# A minibinder for an acidic site on a Puccinia MI domain-containing protein

A surface crowded with carboxylates poses a chemical problem for a binder. Its charged groups are well solvated, so covering them costs hydration that new interactions must repay, and there is little hydrocarbon to bury. The site considered here, on an MI domain-containing protein from Puccinia graminis f. sp. tritici, is of this kind. Each effect described reflects how a structure prediction model rates the interface, so structures and outcomes alike are computed, not measured.

Target sequence, possibly one domain of the protein: MKTDEISDEQAKRAVKSRVDEFFHVRSVAEAFASFVSLSQTRHHQLIHSLVEKTLEKKAADVNLTASLFQHLVKENIVPLDIFLKGFTPVIEQLDDTSIDVRFAYEFTGKLLKAAGLAEKEVAELAQKIDTEMLDQAAKRLLDGFKSAALQ

Starting minibinder, 69 residues: SIELYRFQIKFLRRLVKFLAKLAKGLSGGEREEVEEIIEILKQIIEQLRAALGAAEEAAEAAEEGHENQ

Co-folded model of the target and the binder:
Amino acid sequence: MKTDEISDEQAKRAVKSRVDEFFHVRSVAEAFASFVSLSQTRHHQLIHSLVEKTLEKKAADVNLTASLFQHLVKENIVPLDIFLKGFTPVIEQLDDTSIDVRFAYEFTGKLLKAAGLAEKEVAELAQKIDTEMLDQAAKRLLDGFKSAALQ
Amino acid sequence: SIELYRFQIKFLRRLVKFLAKLAKGLSGGEREEVEEIIEILKQIIEQLRAALGAAEEAAEAAEEGHENQ
Repeated sequence: MKTDEISDEQAKRAVKSRVDEFFHVRSVAEAFASFVSLSQTRHHQLIHSLVEKTLEKKAADVNLTASLFQHLVKENIVPLDIFLKGFTPVIEQLDDTSIDVRFAYEFTGKLLKAAGLAEKEVAELAQKIDTEMLDQAAKRLLDGFKSAALQ
Repeated sequence: SIELYRFQIKFLRRLVKFLAKLAKGLSGGEREEVEEIIEILKQIIEQLRAALGAAEEAAEAAEEGHENQ
């Protein structure tokens, strides 16, 4: 029995193409359709890449990605465990990222709120931050989450 | 300035990671001494992060001031 699943390399290219187009086209409706067209087994890869690339950008881009995440939540396309799986690699590197990206904690906090996470789930994720100063890092993420305003 | 602060923070974080690894192979007073150095380095990193934030804020304010002139 053969699966219709694409290879890891094909998935990586399909994810990259969708994420690049998202930031170029800037349409939540088109991005939603593109997201849904990819196999559910790859949705965590799309979430991971969206978060990672959004952190390199500006506040307007964060709002754009947040709007997509809110729509994915509203339509029950991406369950909590898939958001957590997608966010985890970005969370692990967050303190490192914050050296080059001034608002990394605030941007990530907003995206987590848009993904419908509760404060408890954010606190659990924050424990995965790779840092020598975990108490401070976790507080920064939770503060960013609590202070975030969704559109 | 901003790039220098970023370099210093990254360098010191690597040093802290190296010293943490070294401390695992030590015990007693030697381990305690290395851990004390790690805490001092963490304090320096915090100061550099604050300086970086101030420099970034100053750079943003200068851009706004230029646009208003």

On the target, Asp95, Asp96, Ser98, Ile99, Asp100, Gln136 and Arg140 lie in helices, while Arg102 and the stretch from Asp130 to Met133 lie in loops. The binder meets them with helices 1 and 2. Each step makes one or more substitutions in the incumbent, the best design so far, and is judged against it.

## Around the target's Met133, Asp100 and Arg102

Step 1 changes isoleucine 45 to phenylalanine and glutamate 56 to methionine, both in binder helix 2. The predicted effect is negative. Each new side chain keeps its predecessor's partner, Phe45 lying against the target's Met133 and Met56 against its Arg102. Elsewhere, the binder's Arg6 and Glu46 gain salt bridges, but its Arg13 and Glu46 lose hydrogen bonds to the target's Asp130 backbone and Gln136, respectively. A bulkier residue at 45 may disturb its neighbors, or removing an acid beside Arg102 may be costly; the pair cannot be separated.

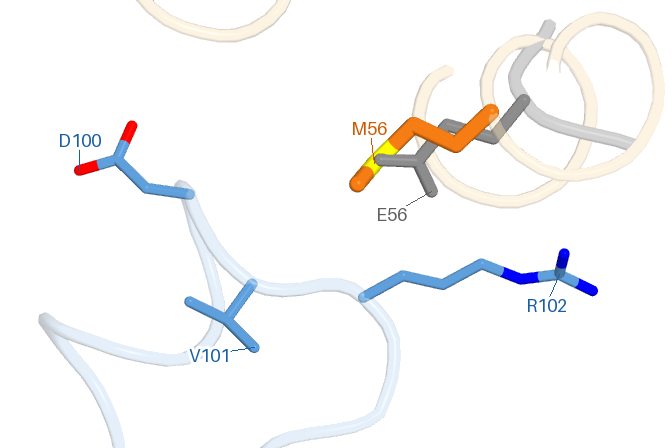
Glutamate 56 to methionine near the target's Asp100, Val101 and Arg102, with the old side chain gray, the new one orange and target residues blue. The close-ups each come from a single predicted structure, whose polar contacts are dashed; some don't hold up in repeat predictions, and the text doesn't count them.

Step 2 changes lysine 10 to tyrosine in helix 1, with a negative predicted effect. The lysine rests against the target's Ile99 and forms a salt bridge with its Asp100. Tyrosine touches both, reaches Asp96 as well, and hydrogen-bonds to Asp100 and the Asp96 backbone. The binder's Arg6 and Arg14 also gain salt bridges, yet the incumbent stays ahead. A positive charge at position 10 appears to be worth more than these additions.

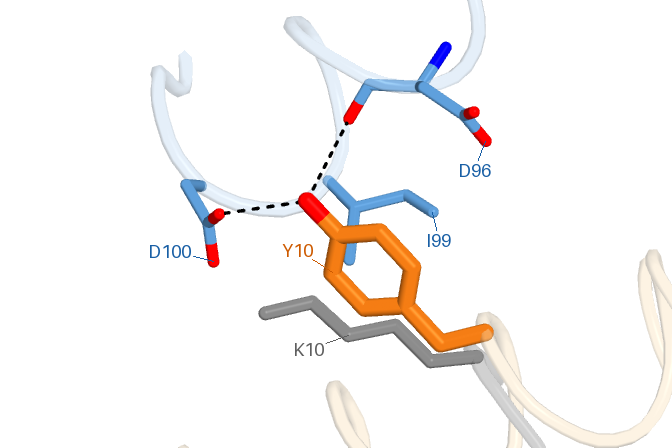
Lysine 10 to tyrosine, shown with the target's Asp96, Ile99 and Asp100.

Step 3 combines lysine 17 to arginine in helix 1 with glycine 53 to aspartate in helix 2. Here the predicted effect is positive, and the variant becomes the incumbent. Lys17 pairs with the target's Asp130 and leans on its Glu132; Arg17 keeps those contacts and adds salt bridges to Asp96 and Glu132, as suits a broad guanidinium group among carboxylates. Gly53 only grazes the target's Arg102, whereas Asp53 forms a salt bridge with it. Both substitutions improve charge matching, and either could account for the gain.

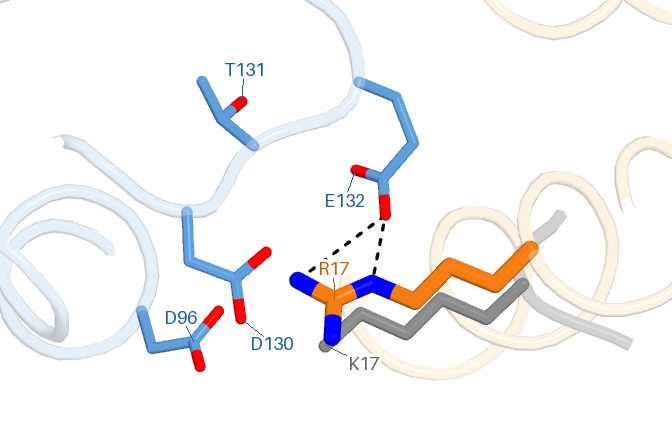
Lysine 17 to arginine among the target's Asp96, Asp130, Thr131 and Glu132.

Step 4 changes glutamate 46 to asparagine in helix 2. The effect is predicted to be positive, and Asn46 is carried forward. Glutamate lies against the target's Met133 and Gln136 and hydrogen-bonds to the latter. The shorter asparagine keeps only the hydrogen bond, while the binder's Arg13 gains contact with the target's Glu132. A neutral amide plausibly serves Gln136 without bringing more negative charge to an acidic surface.

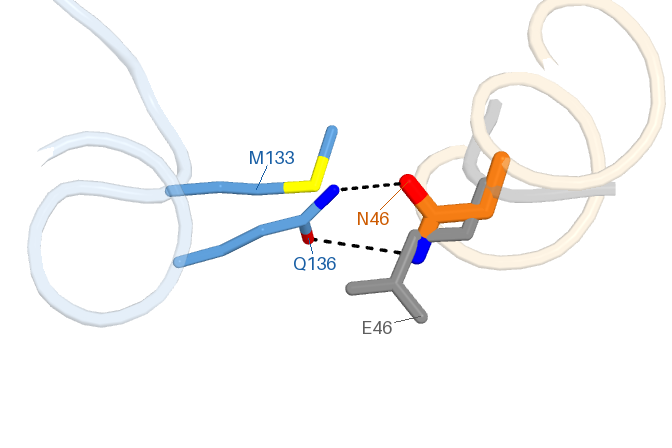
Glutamate 46 to asparagine beside the target's Met133 and Gln136.

## Helix 1 opposite the target's Ile99 and Asp100

Step 5 changes arginine 6 to lysine, near the start of helix 1, and the predicted effect is neutral. Arginine lies along the target's Ile99 and Asp100 and hydrogen-bonds to the backbone of both. Lysine retains just the contact with Ile99. Those hydrogen bonds therefore seem dispensable when a long, basic side chain remains. The incumbent keeps Arg6.

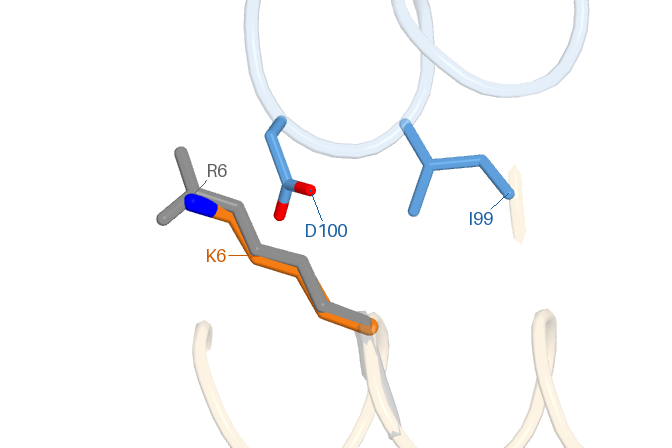
Arginine 6 to lysine, with the target's Ile99 and Asp100.

Step 6 changes lysine 10 to asparagine, one turn further along, and the predicted effect is strongly negative. The model can no longer place the binder reliably, so no new contacts can be assigned. Asparagine lacks both the charge that pairs with the target's Asp100 and the long aliphatic stem that covers its Ile99. Tyrosine preserves the Ile99 contact, which may explain its smaller penalty in step 2.

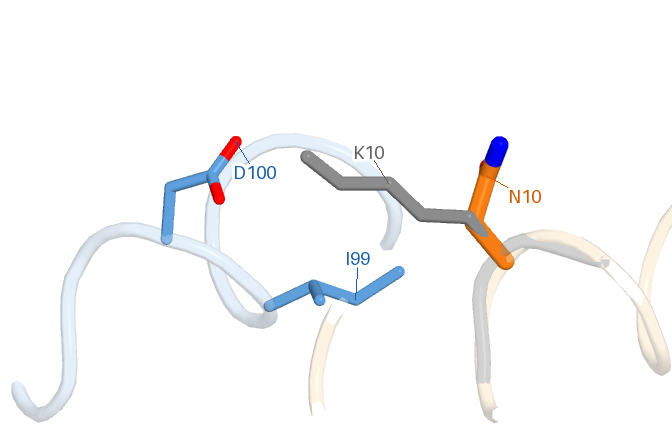
Lysine 10 to asparagine near the target's Ile99 and Asp100, with the variant superposed on the earlier design's pose.

## Helix 2 at the target's Glu132–Met133 loop

Step 7 changes lysine 42 to asparagine in helix 2, for a negative predicted effect. Lysine lies across the target's Glu132 and Met133 and donates a hydrogen bond to the Glu132 backbone. Asparagine reaches only Met133. In helix 1, the binder's Arg13 also loses its close fit against Glu132, and Arg17 its salt bridge with Asp130. Lys42 may thus help hold this loop against both binder helices.

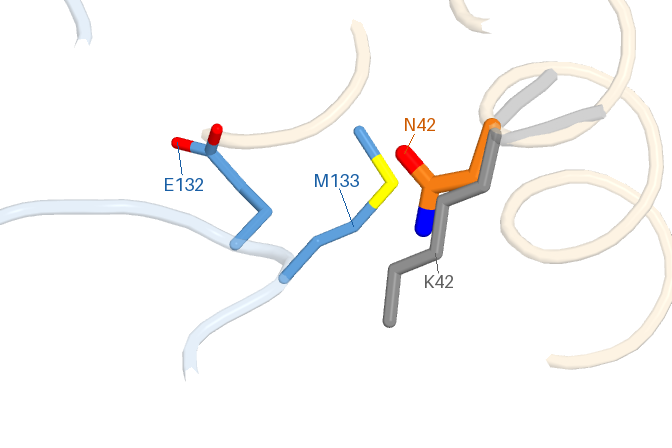
Lysine 42 to asparagine at the target's Glu132 and Met133.

Step 8 changes the same residue, lysine 42, to isoleucine. The prediction is again for a negative effect. Isoleucine touches the target's Met133 but has no side-chain donor for the Glu132 backbone, and the same helix 1 contacts disappear. A hydrophobic partner for the methionine apparently cannot replace lysine's reach and charged tip.

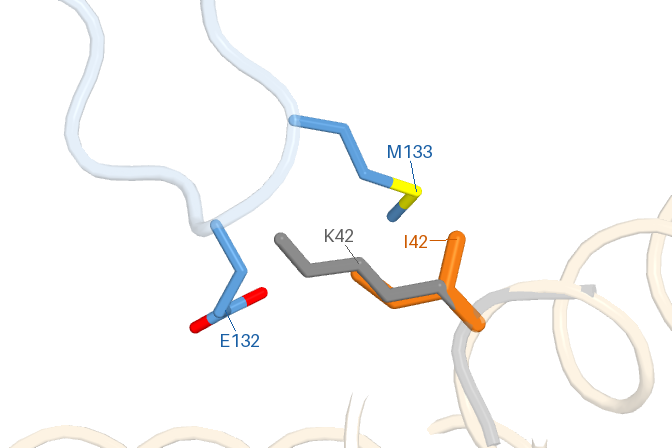
Lysine 42 to isoleucine, drawn with the target's Glu132 and Met133.

Step 9 changes lysine 42 to glutamine and, a turn away, asparagine 46 to leucine. Together they have a negative predicted effect. Gln42 preserves the hydrogen bond to the target's Glu132 backbone and the contact with Met133, but no longer lies against Glu132. Leu46 touches Met133 and Gln136 and gives up the hydrogen bond to Gln136, while the binder's Ile45 loses Met133. Every replacement tried at 42 removes a positive charge near Glu132, a possible common cause, although Leu46 may contribute here.

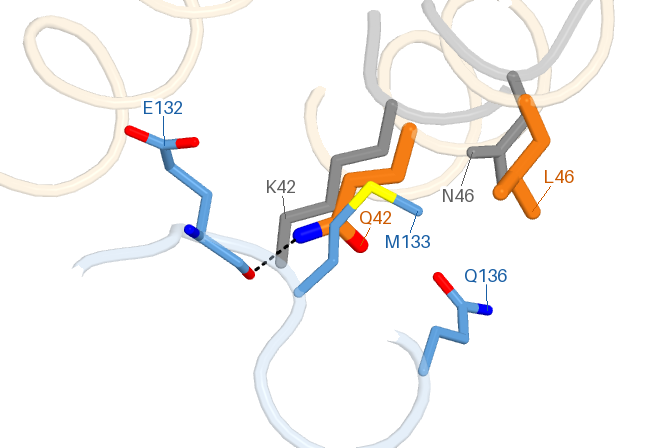
Lysine 42 to glutamine and asparagine 46 to leucine, facing the target's Glu132, Met133 and Gln136.

## The target surface from Asp95 and Ile99 to Glu132

Step 10 changes arginine 13 to phenylalanine and valine 16 to tyrosine, both in helix 1. A large negative effect is predicted. Arg13 forms salt bridges with the target's Asp95, Asp96 and Glu132; Phe13 instead sets an uncharged ring against those acids and Ile99. Tyr16 touches Glu132, as valine does, while the binder's Arg17 loses its hold on that residue. Rigid rings may crowd the carboxylates and shield them from water without compensation, but neither substitution is tested alone.

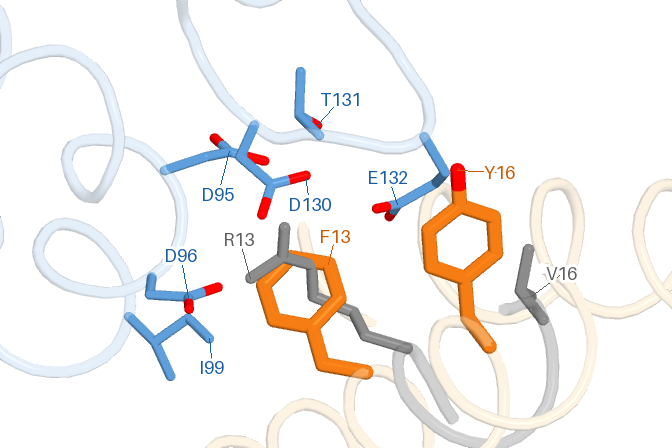
Arginine 13 to phenylalanine and valine 16 to tyrosine, with the target's Asp95, Asp96, Ile99 and Asp130 through Glu132.

Step 11 changes arginine 13 to methionine. Its predicted effect is positive, making this variant the incumbent. Methionine abandons arginine's salt bridges and settles against the target's Ile99. The binder's Ala20 comes into contact with Glu132, while Arg17 loses its salt bridges to Asp130 and Glu132, and Arg6 its hydrogen bond to the Asp100 backbone. The gain despite these losses suggests that a flexible, nonpolar cover for Ile99 outweighs ion pairs that must compete with water. Unlike Phe13, Met13 reaches the isoleucine without pressing on the acids.

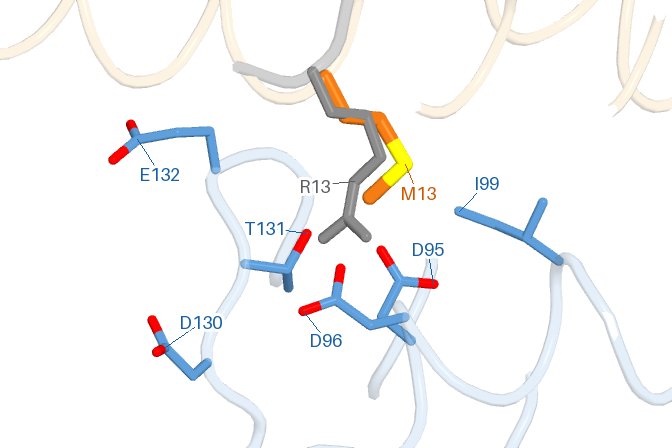
Arginine 13 to methionine amid the target's Asp95, Asp96, Ile99, Asp130, Thr131 and Glu132.

Step 12 changes arginine 6 to tryptophan in helix 1 and arginine 49 to asparagine in helix 2. The predicted effect is strongly negative, and the model finds no dependable binding arrangement. In the incumbent, Arg6 lies against the target's Ile99 and Asp100. Arg49 forms a salt bridge with Asp95 and a hydrogen bond with Ser98, despite the nearby like charge of the target's Arg140. Removing a cation from each helix probably weakens the attraction to this acidic face, though their shares are unknown.

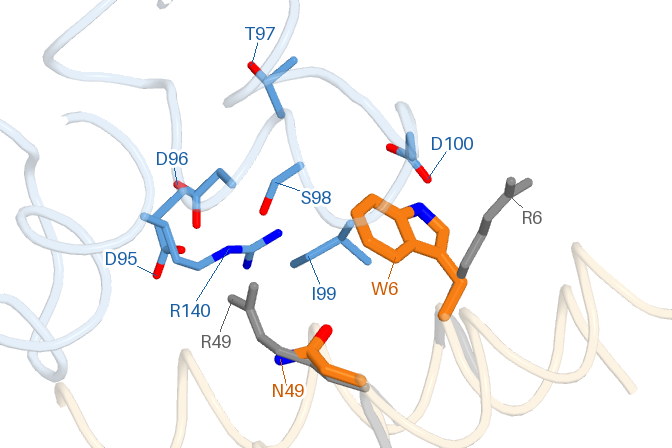
Arginine 6 to tryptophan and arginine 49 to asparagine, with the variant superposed on the earlier design's pose beside the target's Asp95 through Asp100 and Arg140.

Step 13 changes arginine 6 to methionine and isoleucine 9 to leucine, both in helix 1, with a large negative predicted effect. Both original residues touch the target's Ile99. In the variant, Met6 lies against the target's Arg102 instead, and Leu9 has no consistent partner. The binder's Arg49 loses Asp95 and Ser98, while its Arg14 and Glu56 gain salt bridges with Asp100 and Arg102, respectively. The binder appears to shift as a whole, whether from the lost charge at 6, the altered branching at 9, or both.

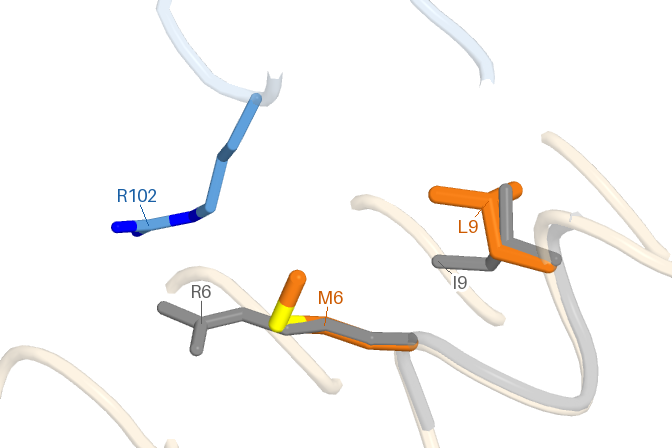
Arginine 6 to methionine and isoleucine 9 to leucine, shown with the target's Arg102 and the old binder superposed on the new pose.

Step 14 changes alanine 20 to valine, further along helix 1. The predicted effect is negligible, and Ala20 stays. Either side chain touches the target's Glu132, and the only new contact is between the binder's Arg49 and the target's Arg140. Extra methyl groups presumably have little to offer a glutamate.

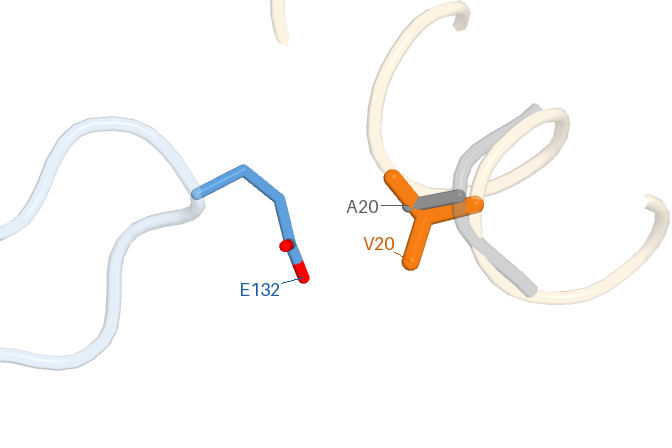
Alanine 20 to valine next to the target's Glu132.

Step 15 changes methionine 13 to arginine in helix 1 and arginine 49 to aspartate in helix 2. The outcome is a strongly negative predicted effect, with no trustworthy placement of the binder. The substitutions remove the methionine that covers the target's Ile99 and the arginine that engages its Asp95 and Ser98. Because the step 4 design docks with Arg13 and differs from this variant only at 49, the aspartate is the likely cause of the lost pose. Repulsion from Asp95 could outweigh any attraction to the target's Arg140.

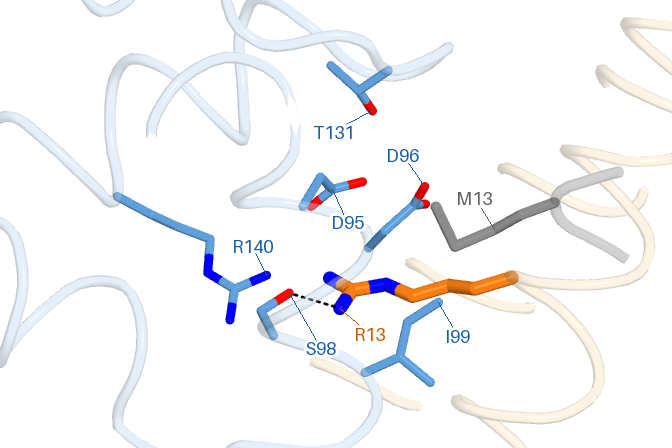
Methionine 13 to arginine, with the target's Asp95, Asp96, Ser98, Ile99, Thr131 and Arg140.

Step 16 changes methionine 13 to glutamine and arginine 49 to tryptophan. For this pair, the predicted effect is strongly negative. Gln13 trades contact with the target's Ile99 for a hydrogen bond to Asp95. Trp49 lies against Ser98 and Ile99 but loses arginine's salt bridge and hydrogen bond, and the salt bridge to the target's Arg102 passes from the binder's Asp53 to Glu56. Exchanging the polar and nonpolar roles of positions 13 and 49 seems to suit the site poorly, though neither substitution can be blamed alone.

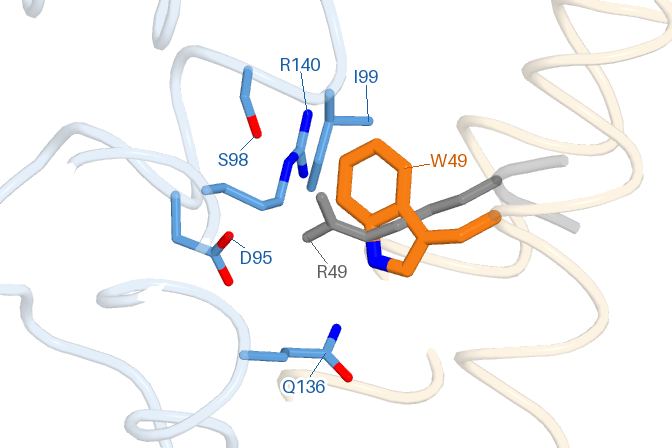
Arginine 49 to tryptophan near the target's Asp95, Ser98, Ile99, Gln136 and Arg140.

## The complete interface

The best design overall is the incumbent from step 11. It carries arginine 13 to methionine, lysine 17 to arginine, glutamate 46 to asparagine and glycine 53 to aspartate. Its interface is modelled with confidence and is predicted to be far better than that of the starting design.

Final sequence: SIELYRFQIKFLMRLVRFLAKLAKGLSGGEREEVEEIIEILKQIINQLRAALDAAEEAAEAAEEGHENQ

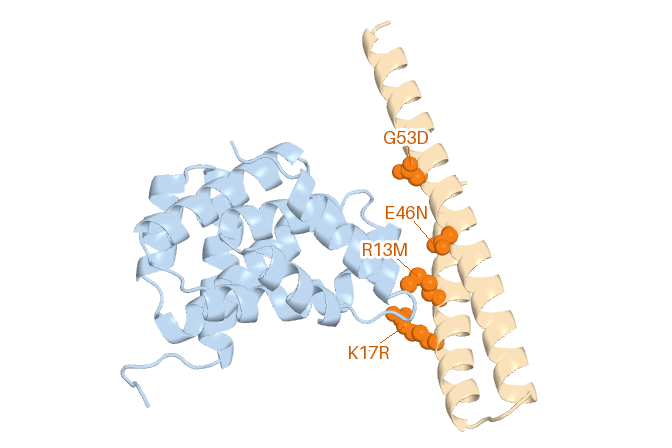
The whole final complex, with the target pale blue, the binder pale orange and side chains that differ from the start as orange spheres.

The predictions favor a binder that covers the target's Ile99 and places positive charge beside the surrounding acids. Binder residues Arg6, Ile9, Lys10 and Met13 gather around the isoleucine. Position 13 does best with flexible, nonpolar methionine, position 10 with lysine paired to Asp100, and position 6 accepts either arginine or lysine. Arg17 engages the target's Asp96 and the Asp130 backbone.

On helix 2, the predictions favor lysine at 42 for the target's Glu132–Met133 loop, with Ile45 against Met133, and a short neutral amide at 46 for Gln136. Arginine at 49 serves Asp95 and Ser98, and every variant lacking it fares far worse, although each also carries another substitution. The favored design places acids at 53, 56 and 60, facing the target's Arg102.

The predictions argue against removing the charge at 10 or 42, reversing it at 49, or exchanging the residues at 6 and 9 together for methionine and leucine. Aromatic substitutions appear only in variants with negative predicted effects, though only Tyr10 is tested alone. On this site, a longer list of contacts is a poor guide to a better predicted interface.